Edits to a minibinder against a DUF1801 protein from Microcella daejeonensis

The starting design is a 77-residue minibinder that sits with its first and sixth strands against a DUF1801 domain-containing protein from Microcella daejeonensis. Every structure and binding outcome described here is computed, and none is measured.

Target, possibly one domain of the full protein: MSADEVEGFIAGLPAPQRETMAALCAVIRGSDARLTESIAWGAPSFSLDDHLFTTGIDRRSGRVRLVLHSGARSTLAMRGRIDDATGMLEWKSDDRAVLHLADAAGVEAAQPALTALLREWVAAVGKGPAPEAGVEQGGASGDPA

Starting design: QSLKDIDLLSAEPVEINGKEMVRVKLFHKKTKKIKYVYLPLSKKISRVNVDFGGVKFVAIADYDEDDGIFFIKIRDQ

Modelled complex:
Amino acid sequence: MSADEVEGFIAGLPAPQRETMAALCAVIRGSDARLTESIAWGAPSFSLDDHLFTTGIDRRSGRVRLVLHSGARSTLAMRGRIDDATGMLEWKSDDRAVLHLADAAGVEAAQPALTALLREWVAAVGKGPAPEAGVEQGGASGDPA
Amino acid sequence: QSLKDIDLLSAEPVEINGKEMVRVKLFHKKTKKIKYVYLPLSKKISRVNVDFGGVKFVAIADYDEDDGIFFIKIRDQ
């Protein structure tokens, strides 16, 4: 069903983009087994409650990209909550960031840091809006801005 | 009826009469119905008021023409 749609989409890409997208989707699947996948925004997108990780092709460079976000309904202040192990995030707003991947080898080289980033993102979304005052969440300190 | 009852299933770029648009597929979790909403991608921000299954909200297309990335948000009116 949805996995078949994603597989069909990938198979239709030109070889360089196909290999890169396939590698990226595999890393995303491996980060959290609860993720479901579908074609949304014209490309593979991965969800828990709402979309979190939406892939695409950068129109200017032709490179595969990944958008990290918190879905359509909410705006979570993620920028202050994420320690980006990849060093590759480009923040578009406080609630969404973009990561570009040159090729499949680049995905493979980034895999440990990317997996850590995706897991951290899932954990942060799962906590919901940051508490303002009077609530300790354990481990996390301060309220993000 | 609240915004939490509305899911975005997909947002697909489409061309209508030579204009670049996004077709947003929405799902109402309680009525189990689907609604399509269209927003232009000709501006940085596009908004449309939606009434879907008793839920009133704004659908917003946020388009960055520099990288071609768009986001769809739904917000209370």

Binder L8, A11 and F70 gather around the target's W41. On strand 6, binder I69 lies against target R65 and V98, and F71 against V67, H69 and R96. Binder K73 forms a salt bridge with target D95, while the acidic D7, E20, D62, D64 and D67 pair with target arginines and a lysine. All edits are to the binder, and each trial is compared with the reference, the best design up to that point.

Trial 1. L3F, D7Q and E20Y together come out level with the starting design in the prediction. F3 gains packing and a backbone hydrogen bond with target R73, but Q7 gives up the salt bridge to that arginine and Y20 loses the one to target R59. The new contacts may offset the lost charge pairs. The reference is unchanged.

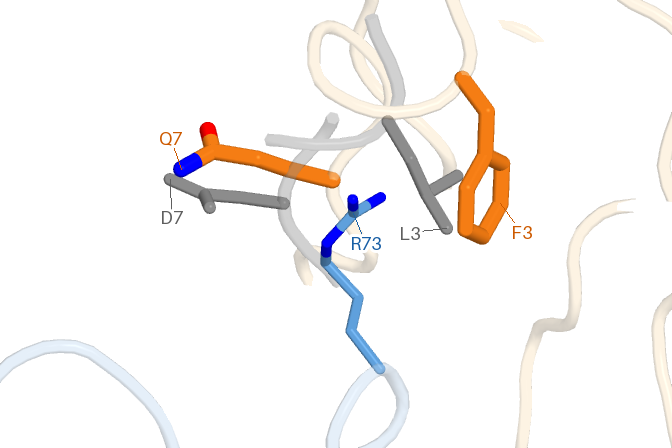
L3F and D7Q near target R73, with old side chains in gray, new ones in orange and target residues in blue. Here and below, any dashes link polar atoms that lie close in one sampled model; the discussion ignores those that don't recur across predictions.

Trial 2. With I74L and R75S, the design comes out ahead in the prediction. L74 keeps the backbone pairing and packing with target A72, though it no longer rests on target R73. The binder's R75 only grazed target T75, and serine makes no lasting contact. No new contact explains the gain, although shedding a positive charge near an arginine-rich surface may help. Both edits enter the reference.

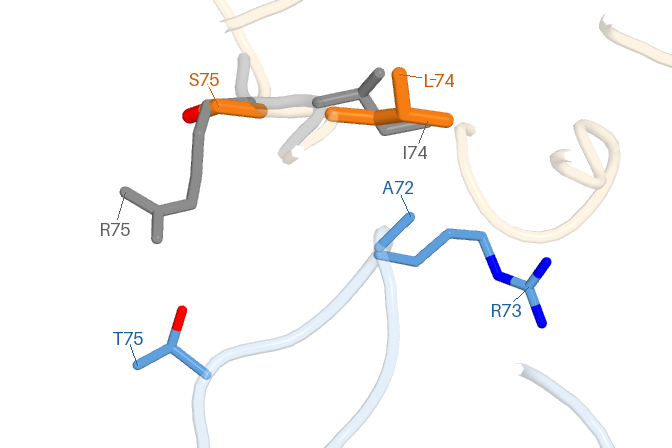
I74L and R75S beside target A72, R73 and T75.

Trial 3. D66E and I72A put the design behind in the prediction. The loop at binder position 66 loses its backbone hydrogen bond to target R60, and the small alanine at 72 hardly reaches target W41, which isoleucine packed against. Either loss could matter, and neither edit is kept.

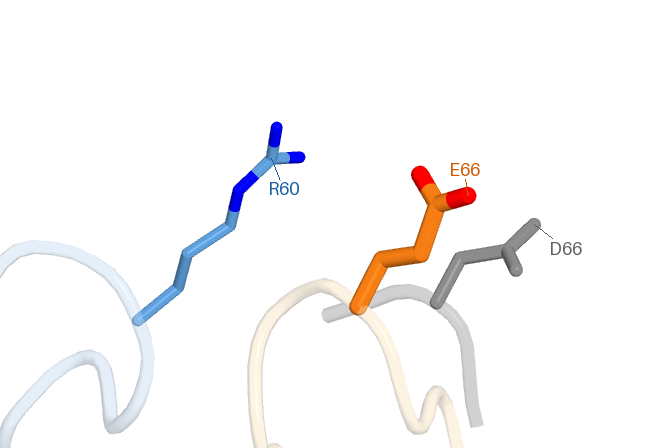
D66E beside target R60.

Trial 4. The variant carrying D64S, E65Q, D66P and F70H comes out far behind, and the prediction cannot place it reliably on the target. In the reference, binder D64 pairs with target K92, D66 bonds to R60 and F70 rests on W41. Removing three neighbouring acids, stiffening the loop with proline and making an aromatic contact more polar could all contribute. The reference stands.

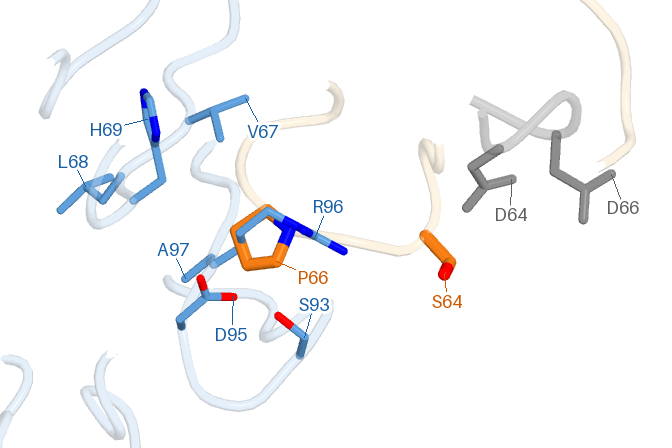
D66P and D64S in superimposed designs, with target residues including V67, H69, D95 and R96.

Trial 5. L3N, D7A, I72L and K73R also finish far behind in the prediction. No dependable pose emerges, so only the old contacts can be read. Binder L3 and D7 engaged target R73, I72 packed on W41, and K73 bridged to D95 while bonding to the backbone of G71 and S74. Arginine keeps the charge, but its broad tip may fit that site poorly. The edits are dropped.

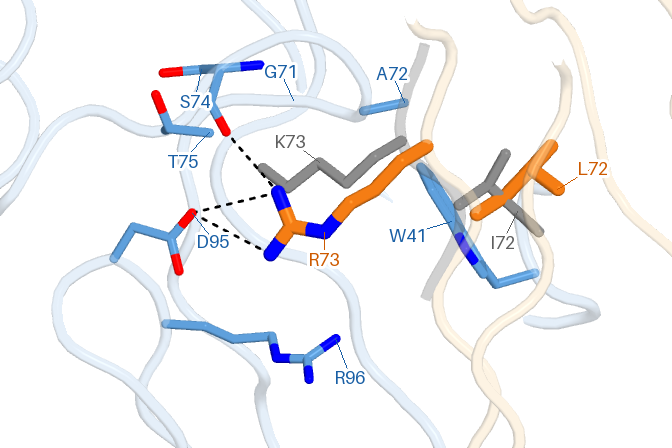
K73R and I72L with target residues including W41, G71, S74 and D95.

Trial 6. L3E, A11L and I69E come out far ahead in the prediction. E3 adds a salt bridge to target R73 while still packing against it, and the bridge from binder D7 disappears. E69 turns a nonpolar contact with target R65 into a salt bridge and lies against K92 and V98, despite the like charge of nearby D58. Glutamate plausibly suits both sites because it offers a short carbon stem as well as a negative tip.

Strand 1 also rearranges. L11 packs on target W41 without alanine's backbone pairing, binder L8 leaves target H51 and A72, and L8 and L9 now pair with the backbone of the target's W41–G42 loop. The gain belongs to the three edits as a set, and this design becomes the reference.

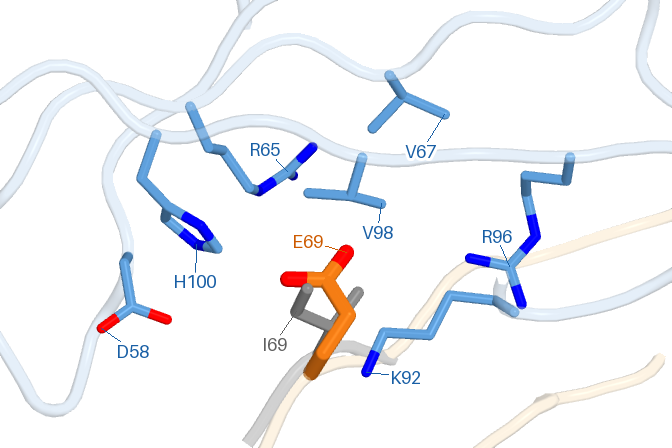
I69E in superimposed designs, with target residues including D58, R65, K92 and V98.

Trial 7. The prediction shows no real change for D7E with D66E. The longer E7 reaches target H51 for a hydrogen bond, and E66 preserves the backbone bond to target R60. Elsewhere, binder E69 and K73 lose their packing on target K92 and A72, respectively, which may cancel any benefit. The reference stays.

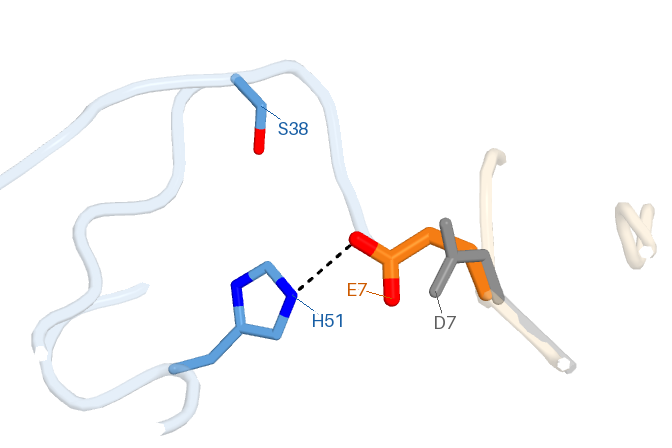
D7E near target S38 and H51.

Trial 8. E3R, E20D, F57I and F71V leave the design far behind in the prediction, with no trustworthy placement. Binder E20 and F57 were marginal contacts. The likelier causes are R3, which would bring a positive charge to target R73, and V71, which is probably too small to span target W41, V67, H69 and R96 as phenylalanine does. None is retained.

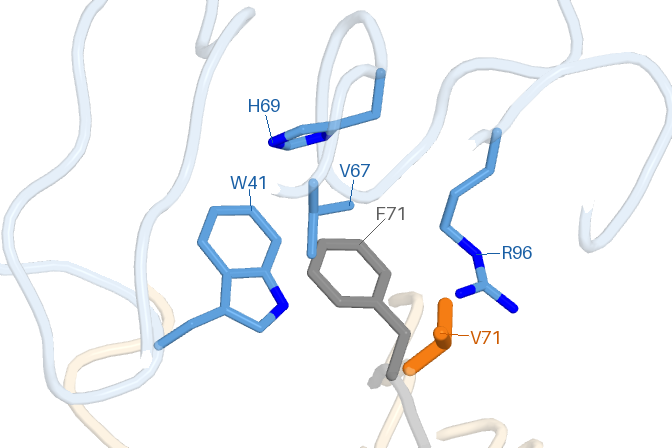
F71V in superimposed designs, with target W41, V67, H69 and R96.

Trial 9. Combining L8M with E20Y comes out far behind in the prediction. M8 still packs on target W41 and now pairs with the backbone of both W41 and G42, while binder L9 loses its bonds to them. Y20 makes no steady contact, but glutamate there was only brushing target R59. Altered pairing along strand 1 may be the cost, though the contacts do not fully account for so large a drop. The reference holds.

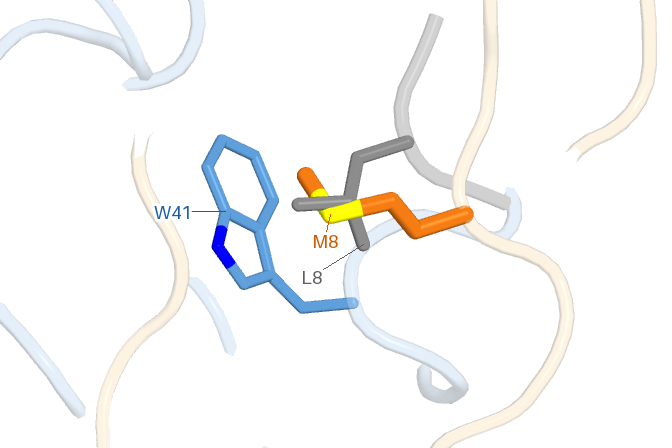
L8M against target W41.

Trial 10. E69R and F71L fall far behind in the prediction, which finds no reliable arrangement for the complex. Arginine would bring a positive charge to target R65 and K92, where glutamate was complementary. Leucine remains hydrophobic but lacks the flat ring that lay against target W41 and H69. Either could be responsible, and both are discarded.

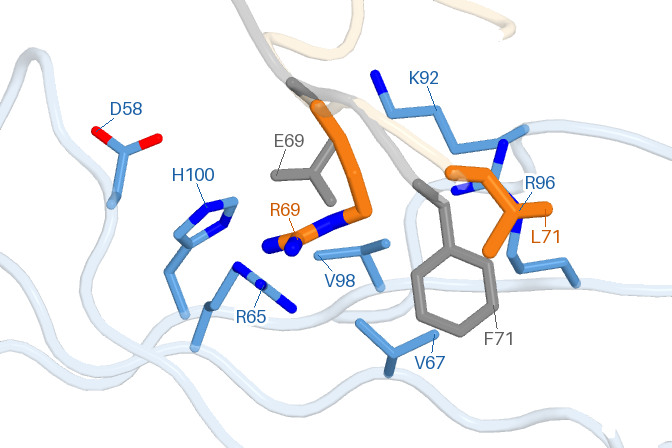
E69R and F71L in superimposed designs, with target residues including R65, V67, K92 and R96.

Trial 11. For L8Y, D67Q, F71E and K73H, the predicted result is far behind the reference, with the pose unresolved. The edits remove the charge that paired with target K92, weaken the one that paired with D95, and put a bulkier residue beside W41. E71 also places an acid at a largely nonpolar contact. Too much changes to single out a cause, and nothing carries forward.

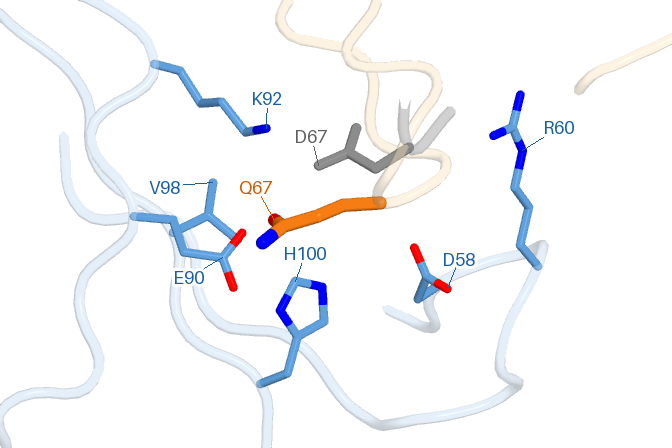
D67Q in superimposed designs, with target residues including R60, E90 and K92.

Trial 12. E69P with D76E comes out far behind in the prediction. P69 only skims target R65, losing both the salt bridge and the packing on K92 and V98. Proline may also distort strand 6, since it has no backbone amide hydrogen. E76 keeps its charge yet loses aspartate's bridge to target R73, suggesting that geometry matters there too. The reference is unchanged.

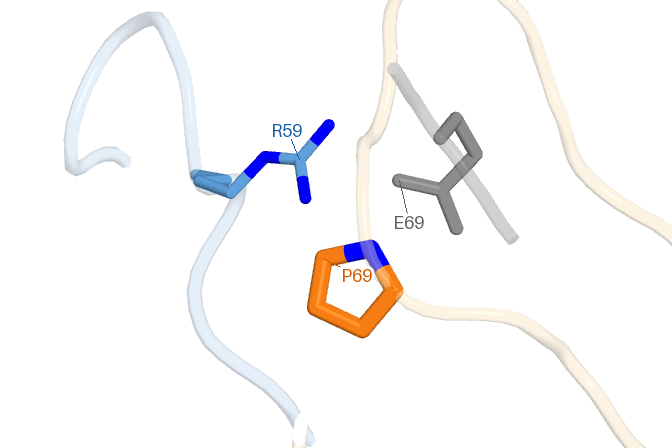
E69P in superimposed designs, with target R59.

Trial 13. The prediction puts E3D, G68W and K73R far behind. D3 preserves both the packing and the salt bridge with target R73, and W68 adds packing on R59. The binder's new R73, however, loses lysine's contacts with target A72, S74 and D95 and sits near the positive R96. That is the clearest loss, although replacing glycine with tryptophan could also strain the binder. The edits are set aside.

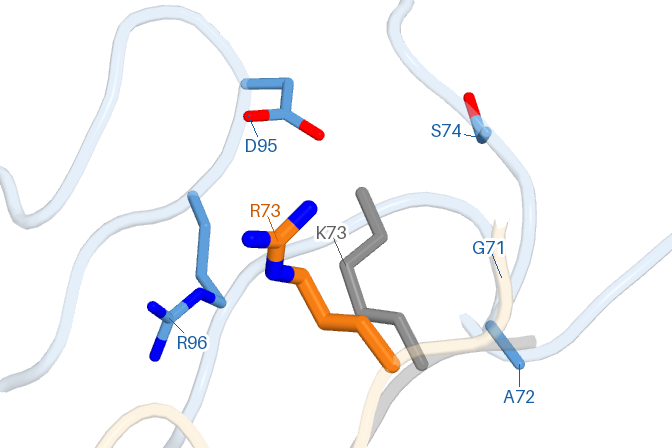
K73R with target G71, A72, S74, D95 and R96.

Trial 14. E3Q, I72Y and K73S likewise come out far behind in the prediction. Q3 packs on target R73 without a salt bridge, S73 is too short and uncharged to bridge to target D95, and Y72 keeps the backbone bond to W41. The binder shifts, and F71 slips off target W41. New contacts around target R59, R60 and K92 apparently fail to compensate, so the reference remains.

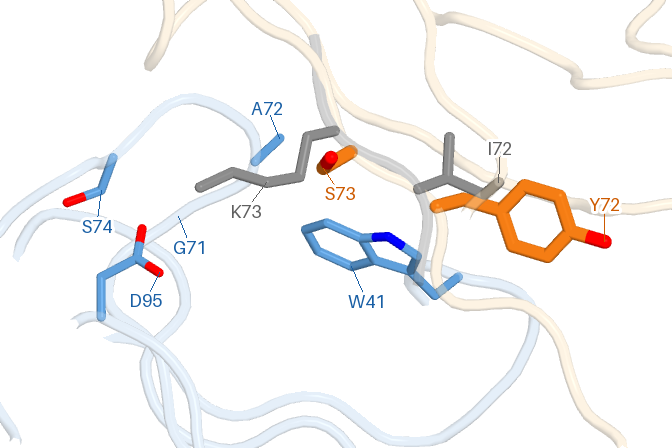
K73S and I72Y with target residues including W41, A72, S74 and D95.

Trial 15. With L8Q, L9M and F71L, the design lands far behind in the prediction and has no credible pose. Binder L8 and F71 both packed on target W41, and L9 paired with that loop's backbone. A polar residue at 8 and the loss of the ring at 71 probably leave the tryptophan less well covered. These edits are not kept.

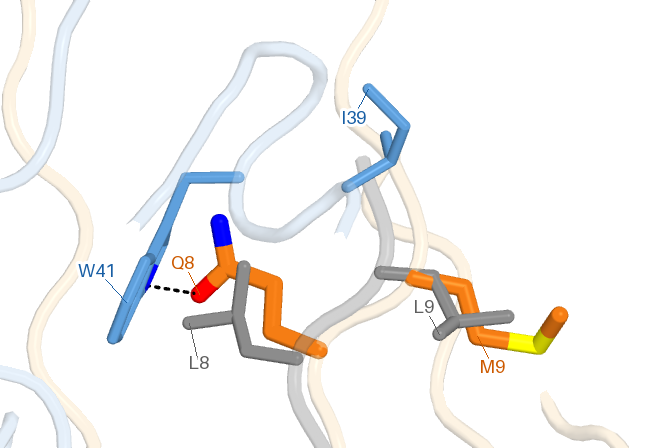
L9M and L8Q near target I39 and W41.

Trial 16. D7E, D62E, D66E and I72A come out ahead in the prediction. E7 hydrogen-bonds to target H51, and E62 keeps the bridge to R96 despite approaching the negative D95. E66 and the binder's A72 retain backbone bonds to target R60 and W41, respectively. Binder K73 loses its contacts with target A72 and S74 but still pairs with D95.

Since D7E and D66E were level in trial 7, the gain seems to depend on adding D62E, I72A or both, though the contacts do not show why. D66E and I72A were behind in trial 3, but this reference no longer uses I72 to pack on W41, which may make alanine easier to accept. All four edits enter the reference.

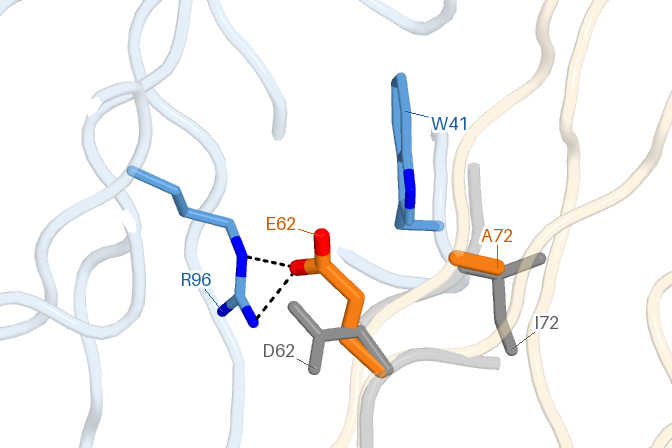
D62E and I72A with target W41 and R96.

The design from trial 16 is the best overall, far ahead of the start in the prediction and with a confidently modelled interface. It carries L3E, D7E, A11L, D62E, D66E, I69E, I72A, I74L and R75S.

Final design: QSEKDIELLSLEPVEINGKEMVRVKLFHKKTKKIKYVYLPLSKKISRVNVDFGGVKFVAIAEYDEEDGEFFAKLSDQ

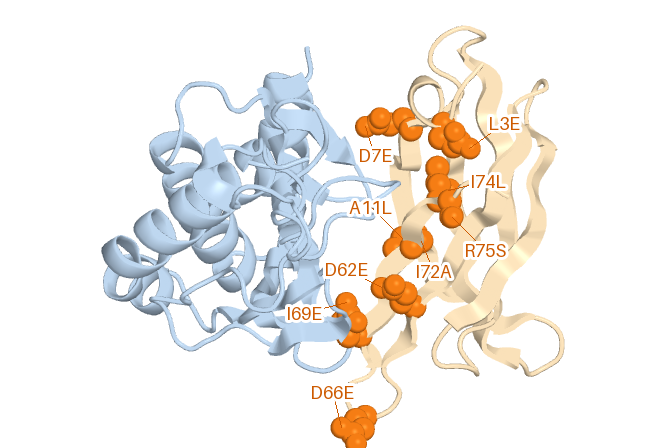
The whole final complex, with the target in pale blue, the binder in pale orange and side chains that differ from the start as orange spheres.

The predictions favor a binder that covers target W41 with hydrophobic side chains, here L8, L11 and F71, and pairs its backbone with the W41–G42 loop and target A72. Phenylalanine at binder position 71 also spans target V67, H69 and R96. Every variant that replaces it loses a reliable pose, though each carries other edits.

Around that core, the predictions favor acids facing the target's positive residues. Binder E3 and D76 meet target R73, E20 meets R59, D64 and D67 meet K92, and E62 and E69 meet R96, with E69 having earlier paired with R65. The notable exception is binder K73, which meets target D95. Variants with arginine, histidine or serine there all fall far behind, again in combination with other edits.

The predictions argue against positive charge at binder positions 3 and 69, proline at 66 or 69, and replacing L8, F71 or K73. Positions 7, 66 and 72 accept some substitutions, but their effect depends on the rest of the design.